The target, a CENP-V/GFA domain-containing protein from Alphaproteobacteria: MAAETTAQHSQTGGCYCGKVRYAITERPLVKGQCHCRACQYMAGGAPQYFLLVPPTGFAWTRGRPASYQRQDVPNSVTRQFCPECGTQLVTRRQDNPAIVVKVGTLDDASRFSPRVAICHAQAQPFHHVPDGVPIFDDLPPG

The starting binder, a nanobody: EVQLVESGGGLVQAGGSLRLSCVASGITFNLYAMAWYRQPPGNERDWVATILGGSTKYADSVKGRFTVSRDNAKNTLYLQMNSLEPEDTATYYCWDFSLEIWGQGTLVTVSS

Predicted starting complex, target first:
Amino acid sequence: MAAETTAQHSQTGGCYCGKVRYAITERPLVKGQCHCRACQYMAGGAPQYFLLVPPTGFAWTRGRPASYQRQDVPNSVTRQFCPECGTQLVTRRQDNPAIVVKVGTLDDASRFSPRVAICHAQAQPFHHVPDGVPIFDDLPPG
Amino acid sequence: EVQLVESGGGLVQAGGSLRLSCVASGITFNLYAMAWYRQPPGNERDWVATILGGSTKYADSVKGRFTVSRDNAKNTLYLQMNSLEPEDTATYYCWDFSLEIWGQGTLVTVSS
């Protein structure tokens, strides 16, 4: 194993009320922002800032989230949130086992910088993509 | 120590082709999100292409001429460059979005 340690990639987070918590113990595969309409609904109109985390690097450490999966749309994602306070915590795609962690739920999000923008065809005029960040119109396949 | 090493650069005539490779060493890792950049002599690095999952995106200046691909079994990212033009002369770098590191670069010179 290279010289990287769990502490170098360790991040923690949870919901607003503290009842549901998680830990990230591996390097994210992607740091990005998603502009799709579903993410806009979940983020109050903003792009959804996310970390894509290998499933082996994610664990719930307190409580259990509730789940929602839209049944009238094929290949819909599962959205996990705190049943007490409503905080959207993670999204799970059917075609990719990696965990989509919502950046706003990190205990320390101050070092986050998005490196890719996806689903930008659905972006609102007031959404911002930082200079130099590549933009994809759609969701990349799994 | 984890490193990205580019290779395949060289001198080529306009209209020619080259294939660049970027090999990840040190550990096995996922090539899920990677990019190619290039730095023309005396200028800043310019984005060339990105591969993200199964999707690719290209700068307008290289669309239709360059193709990015990857071989996860070999931990290698490729850039196939066809119909090369003198303005493609640059040092080409690969970038990994997960590791957030650059390779050392490989020089491509396209003569008229």

The site spans the target's R27 to K31 stretch, R115 and V116, and a proline-rich tail around F136. Initially, the binder's CDR1 lies against target L29, V30 and L52, CDR2 follows the tail, and CDR3 reaches the target's basic R27, K31 and R115. Numbering is sequential along each chain, not by an antibody scheme. All structures and binding effects here are computed, not measured.

In round 1, N30->G is predicted to weaken binding. Binder N30, in CDR1, rests against target L29, and glycine removes that side chain while probably loosening the loop. The variant cannot be placed reliably, so the cause is uncertain. The starting design remains the baseline.

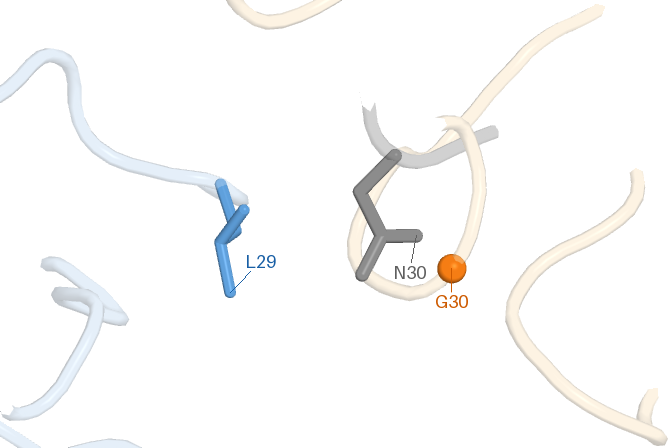
N30->G overlaid on the earlier pose beside target L29, with the old side chain gray, the new one orange and target residues blue. Dashes in these pictures mark polar contacts in a single prediction; only those that persist from model to model count as bonds in the text.

Carrying F29->Y + K57->A, the binder is expected to attach far more firmly, and this becomes the baseline. In CDR2, alanine gives up lysine's hydrogen bond to the target's I135 backbone but still meets target F136. Binder position 29 makes no steady contact before or after, yet nearby Y32 gains target L29 and a hydrogen bond to the target's G142 backbone, while binder A33 reaches target V30. CDR1 may be better seated, though neither replacement can be credited alone.

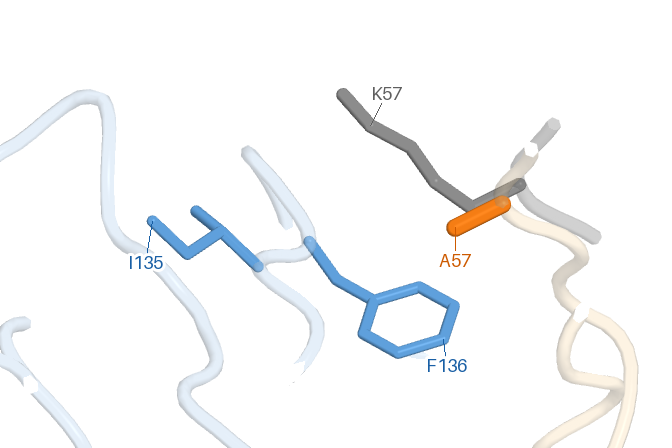
K57->A beside target I135 and F136.

Introducing S98->A into CDR3 decreases predicted affinity. Alanine still touches target L29 but lacks the hydroxyl that bonds to the target's P28 backbone. Binder E100 also loses its salt bridge to target R115, and a new backbone hydrogen bond from binder L99 to target R27 apparently does not compensate.

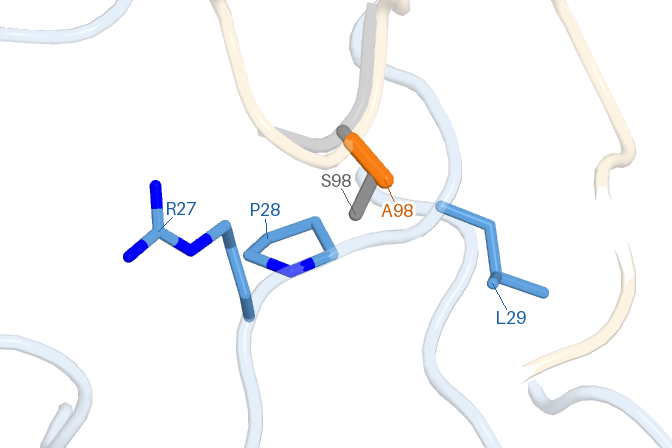
S98->A beside target R27, P28 and L29.

I'd call L99->Y a predicted winner in round 4, and it joins the baseline. Leucine only grazes target R27, whereas tyrosine lies against it, plausibly because an aromatic ring suits arginine's flat guanidinium group. Binder Y29 takes over target L29 from Y32, and binder F97 gains target V30.

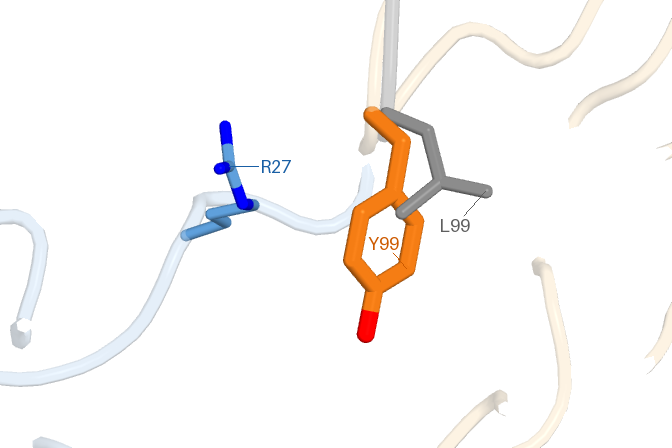
L99->Y beside target R27.

Consider Y32->F + S98->R, which badly hurts modelled binding. Arginine adds a salt bridge to target E26 and hydrogen bonds to target R27, replacing serine's bond to target P28. Phenylalanine keeps target V30 and L52 but, lacking the hydroxyl, loses target G142. Releasing the tail may outweigh the new bonds, but the replacements are not separated.

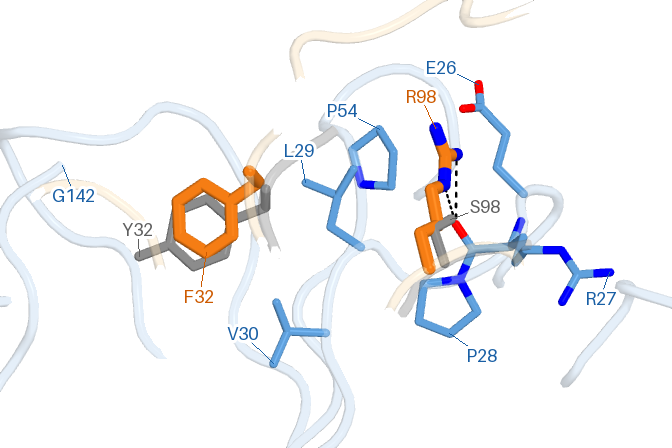
Y32->F + S98->R among target E26 to V30, P54 and G142.

For T50->Y + S55->V, both in CDR2, predicted binding moves sharply downward. Tyrosine keeps threonine's contact with target F136 but loses P134, while valine keeps serine's contact with target P140 but loses F136. The added bulk may disturb the fit along the tail.

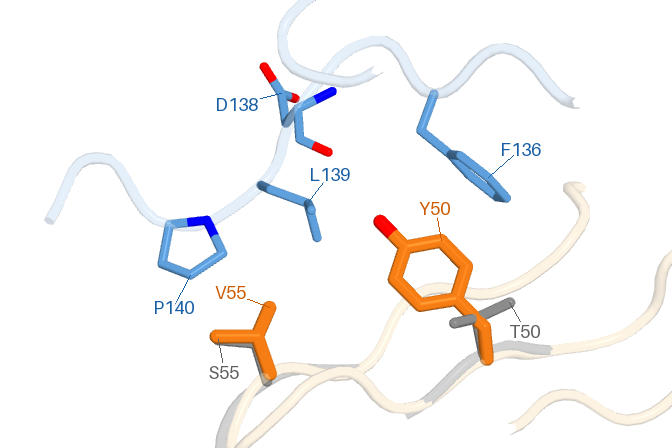
T50->Y + S55->V near target F136 and D138 to P140, with the old binder overlaid on the new pose.

In round 7, L52->Y + Y99->E greatly weakens computed binding. Binder L52 sits among target V30, V116, F136 and P140, and tyrosine retains only V30 and P140. Glutamate forms a salt bridge with target R27, but the pose shifts and binder Y32 lets go of target G142. The ring may be too large for this hydrophobic hollow.

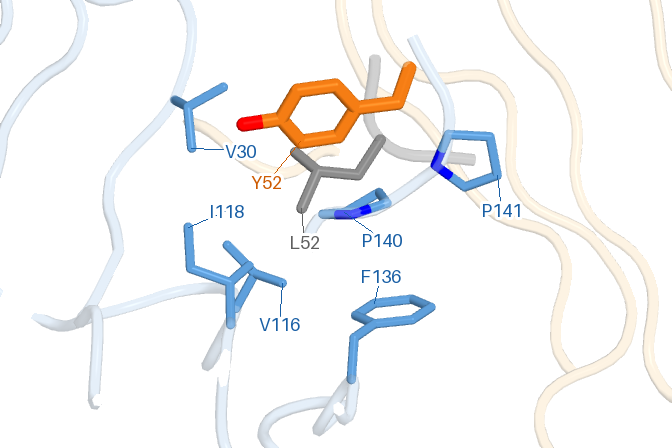
L52->Y among target V30, V116, F136 and P140.

Carrying L52->P + F97->Y, the binder is expected to attach far less firmly. In the baseline, L52 occupies that hollow and F97, in CDR3, lies against target V30, R115 and V116. Proline could distort CDR2, but no dependable pose emerges to show which replacement matters.

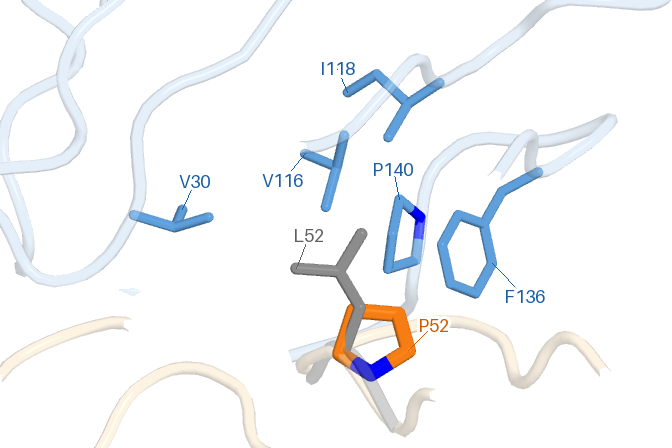
L52->P overlaid on the earlier pose, among target V30, V116, F136 and P140.

Introducing Y32->K + T50->R greatly decreases predicted affinity. Both put positive charge where the baseline meets nonpolar surface: target V30 and L52 for Y32, target P134 and F136 for T50. Burying those charges is probably costly, although the variant's placement is too uncertain to tell.

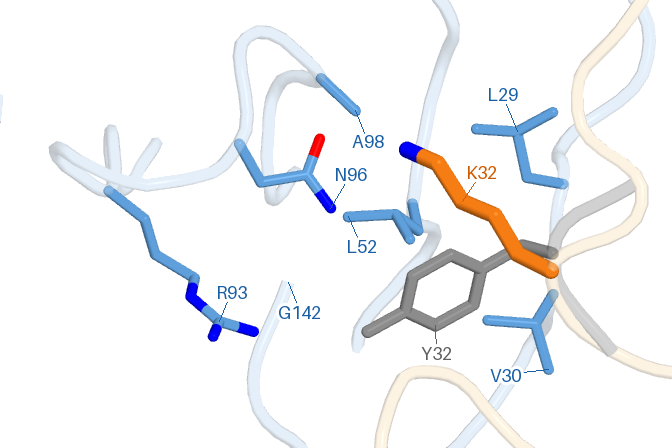
Y32->K overlaid on the earlier pose, near target V30, L52, R93 and G142.

I'd call Y32->N + Y99->D a heavy loser for predicted binding in round 10. Short polar side chains replace the rings that cover target V30, L52 and R27. Lost packing is a reasonable guess, but the new contacts cannot be established.

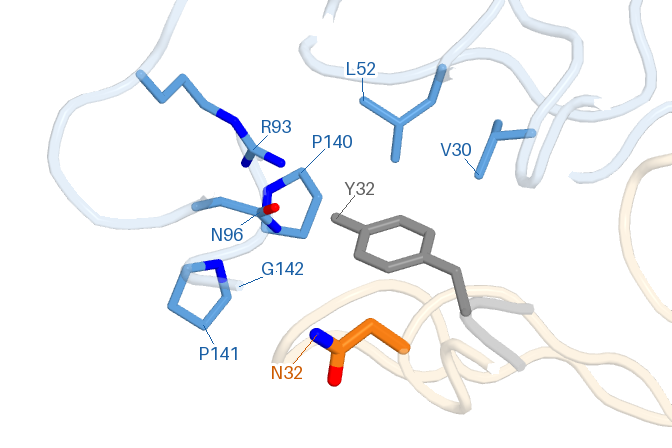
Y32->N near target V30, L52, N96 and G142.

Take F97->D, which hurts modelled binding. Aspartate pairs with target R115 but gives up the ring's contacts with target V30 and V116. Binder E100 meanwhile loses its own bridge to that arginine, so the design seems to swap one salt bridge for another while shedding hydrophobic contact.

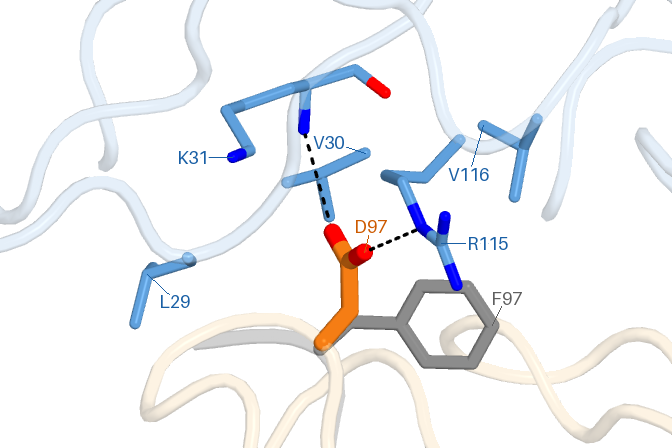
F97->D beside target V30, R115 and V116.

For S98->M, predicted binding stays about level, and the baseline keeps serine. Methionine loses the hydrogen bond to target P28 but lies along target R27 as well as L29. That extra packing may repay the lost bond in a way alanine cannot.

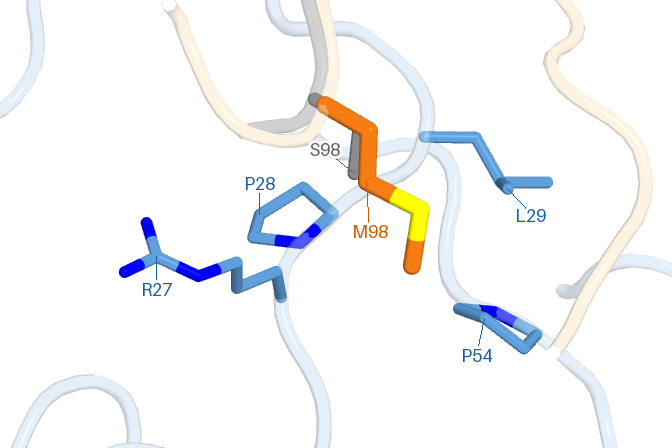
S98->M beside target R27, P28, L29 and P54.

In round 13, T56->V + F97->Y improves predicted binding, and both enter the baseline. Binder position 56, in CDR2, only brushes target F136 with either side chain. Y97 stays on target R115 but leaves V30 and V116, while binder Y32 regains target L29. These contacts do not readily explain the gain. The result does suggest that proline is the main problem in round 8.

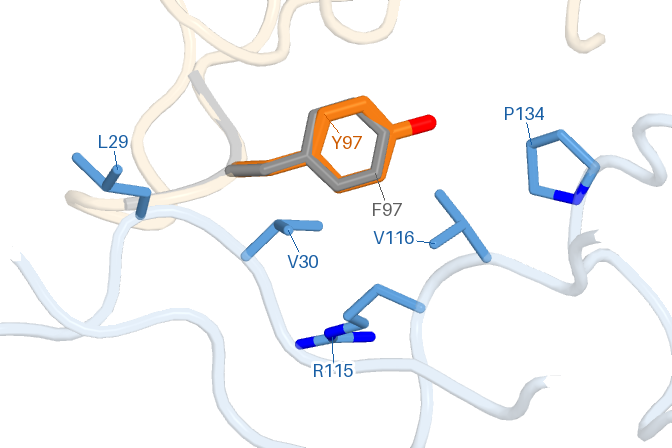
F97->Y near target V30, R115, V116 and P134.

Carrying S55->Y, the binder is expected to attach much less firmly. Tyrosine keeps serine's contacts with target F136 and P140 and adds D138 and P141. However, binder W47 and T50 both lose target P134, and binder A33 loses target V30. The large ring seems to win local contact at the expense of the wider fit.

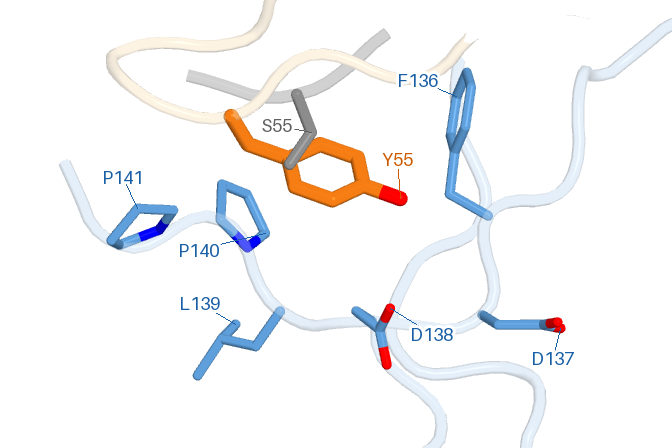
S55->Y along target F136 to P141.

Introducing L52->V + Y97->Q sharply lowers computed affinity. The shorter valine holds target F136 and P140 but no longer reaches V30 or V116. Glutamine keeps target R115, adds V30 and bonds to the target's K31 backbone. An underfilled hollow, the missing ring or both could be responsible.

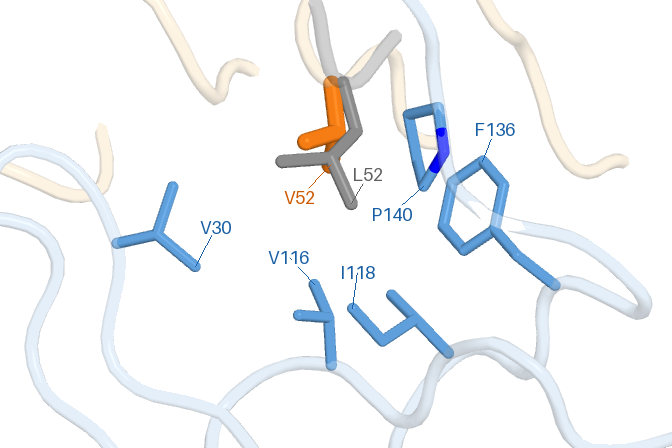
L52->V among target V30, V116, F136 and P140.

I'd call Y32->V + S98->P a predicted loser by a wide margin. Valine gives up tyrosine's hold on target V30, L52 and G142, and proline cannot donate serine's hydrogen bond to target P28. Both now touch only target L29, which probably leaves CDR1 and CDR3 poorly anchored.

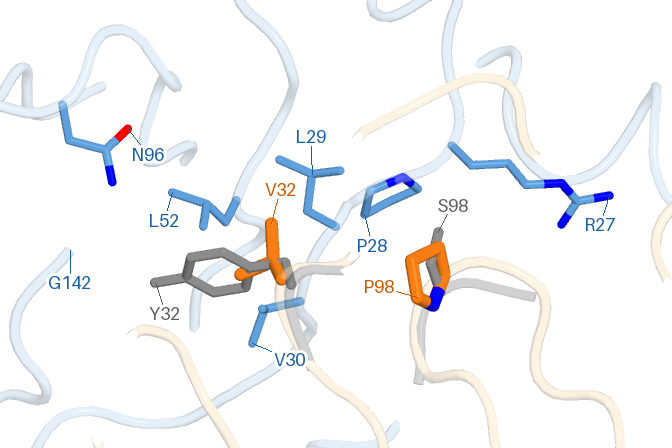
Y32->V + S98->P among target R27 to V30, L52 and G142.

Consider Y29->S + S55->D, which severely hurts modelled binding. Binder Y29 by now rests on target L29 and P54, whereas serine hardly reaches the leucine. At binder position 55, aspartate keeps target P140 but trades F136 for P141, and binder Y32 loses target V30 and G142. Both the lost ring and a charge beside nonpolar tail residues may contribute.

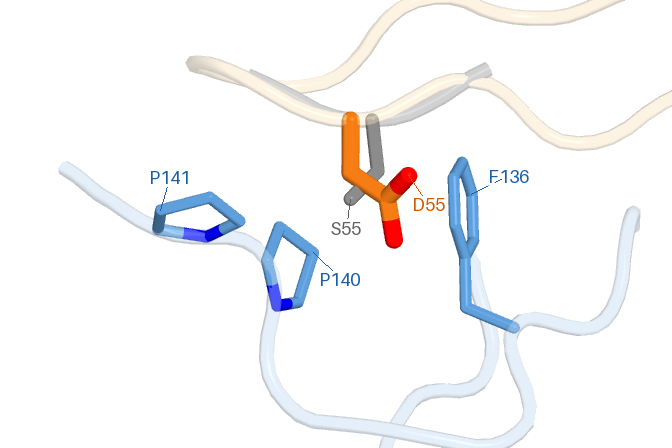
S55->D beside target F136, P140 and P141.

The best design carries F29->Y + T56->V + K57->A + F97->Y + L99->Y. It is predicted to bind far better than the start, with a confidently modelled interface.

Its sequence: EVQLVESGGGLVQAGGSLRLSCVASGITYNLYAMAWYRQPPGNERDWVATILGGSVAYADSVKGRFTVSRDNAKNTLYLQMNSLEPEDTATYYCWDYSYEIWGQGTLVTVSS

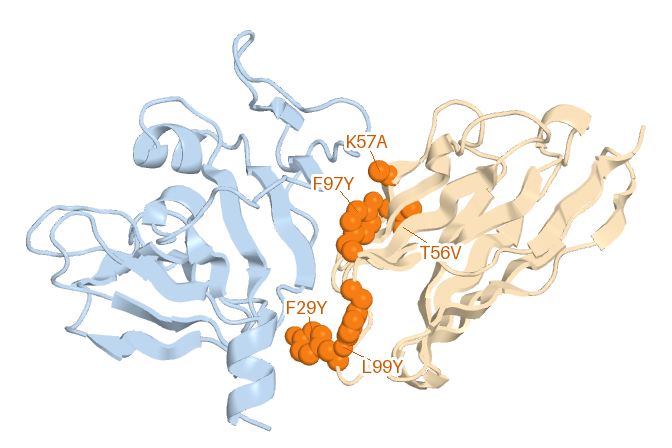
The final complex, with the target pale blue, the binder pale orange and side chains that differ from the start as orange spheres.

The predictions favor a binder that holds the target's L29 and V30 patch and its tail together. In CDR1, that means Y32, whose ring covers nonpolar surface while it bonds to the target's G142 backbone, supported by Y29. In CDR2, they favor leucine at 52 to span the hollow, and small residues at 50, 55 and 57 against target F136. In CDR3, they favor tyrosines at 97 and 99 against target R115 and R27, with binder E100 left to pair with target K31 and R115. Binder position 98 accepts either serine's hydrogen bond or methionine's packing.

The clearest things to avoid in the binder, each tested alone, are glycine at 30, tyrosine at 55, aspartate at 97 and alanine at 98. Every replacement of binder Y32 or L52 also fares badly, though always alongside another change. No design that adds a salt bridge is predicted to bind better, so the overall fit appears to matter more than matching the target's charges.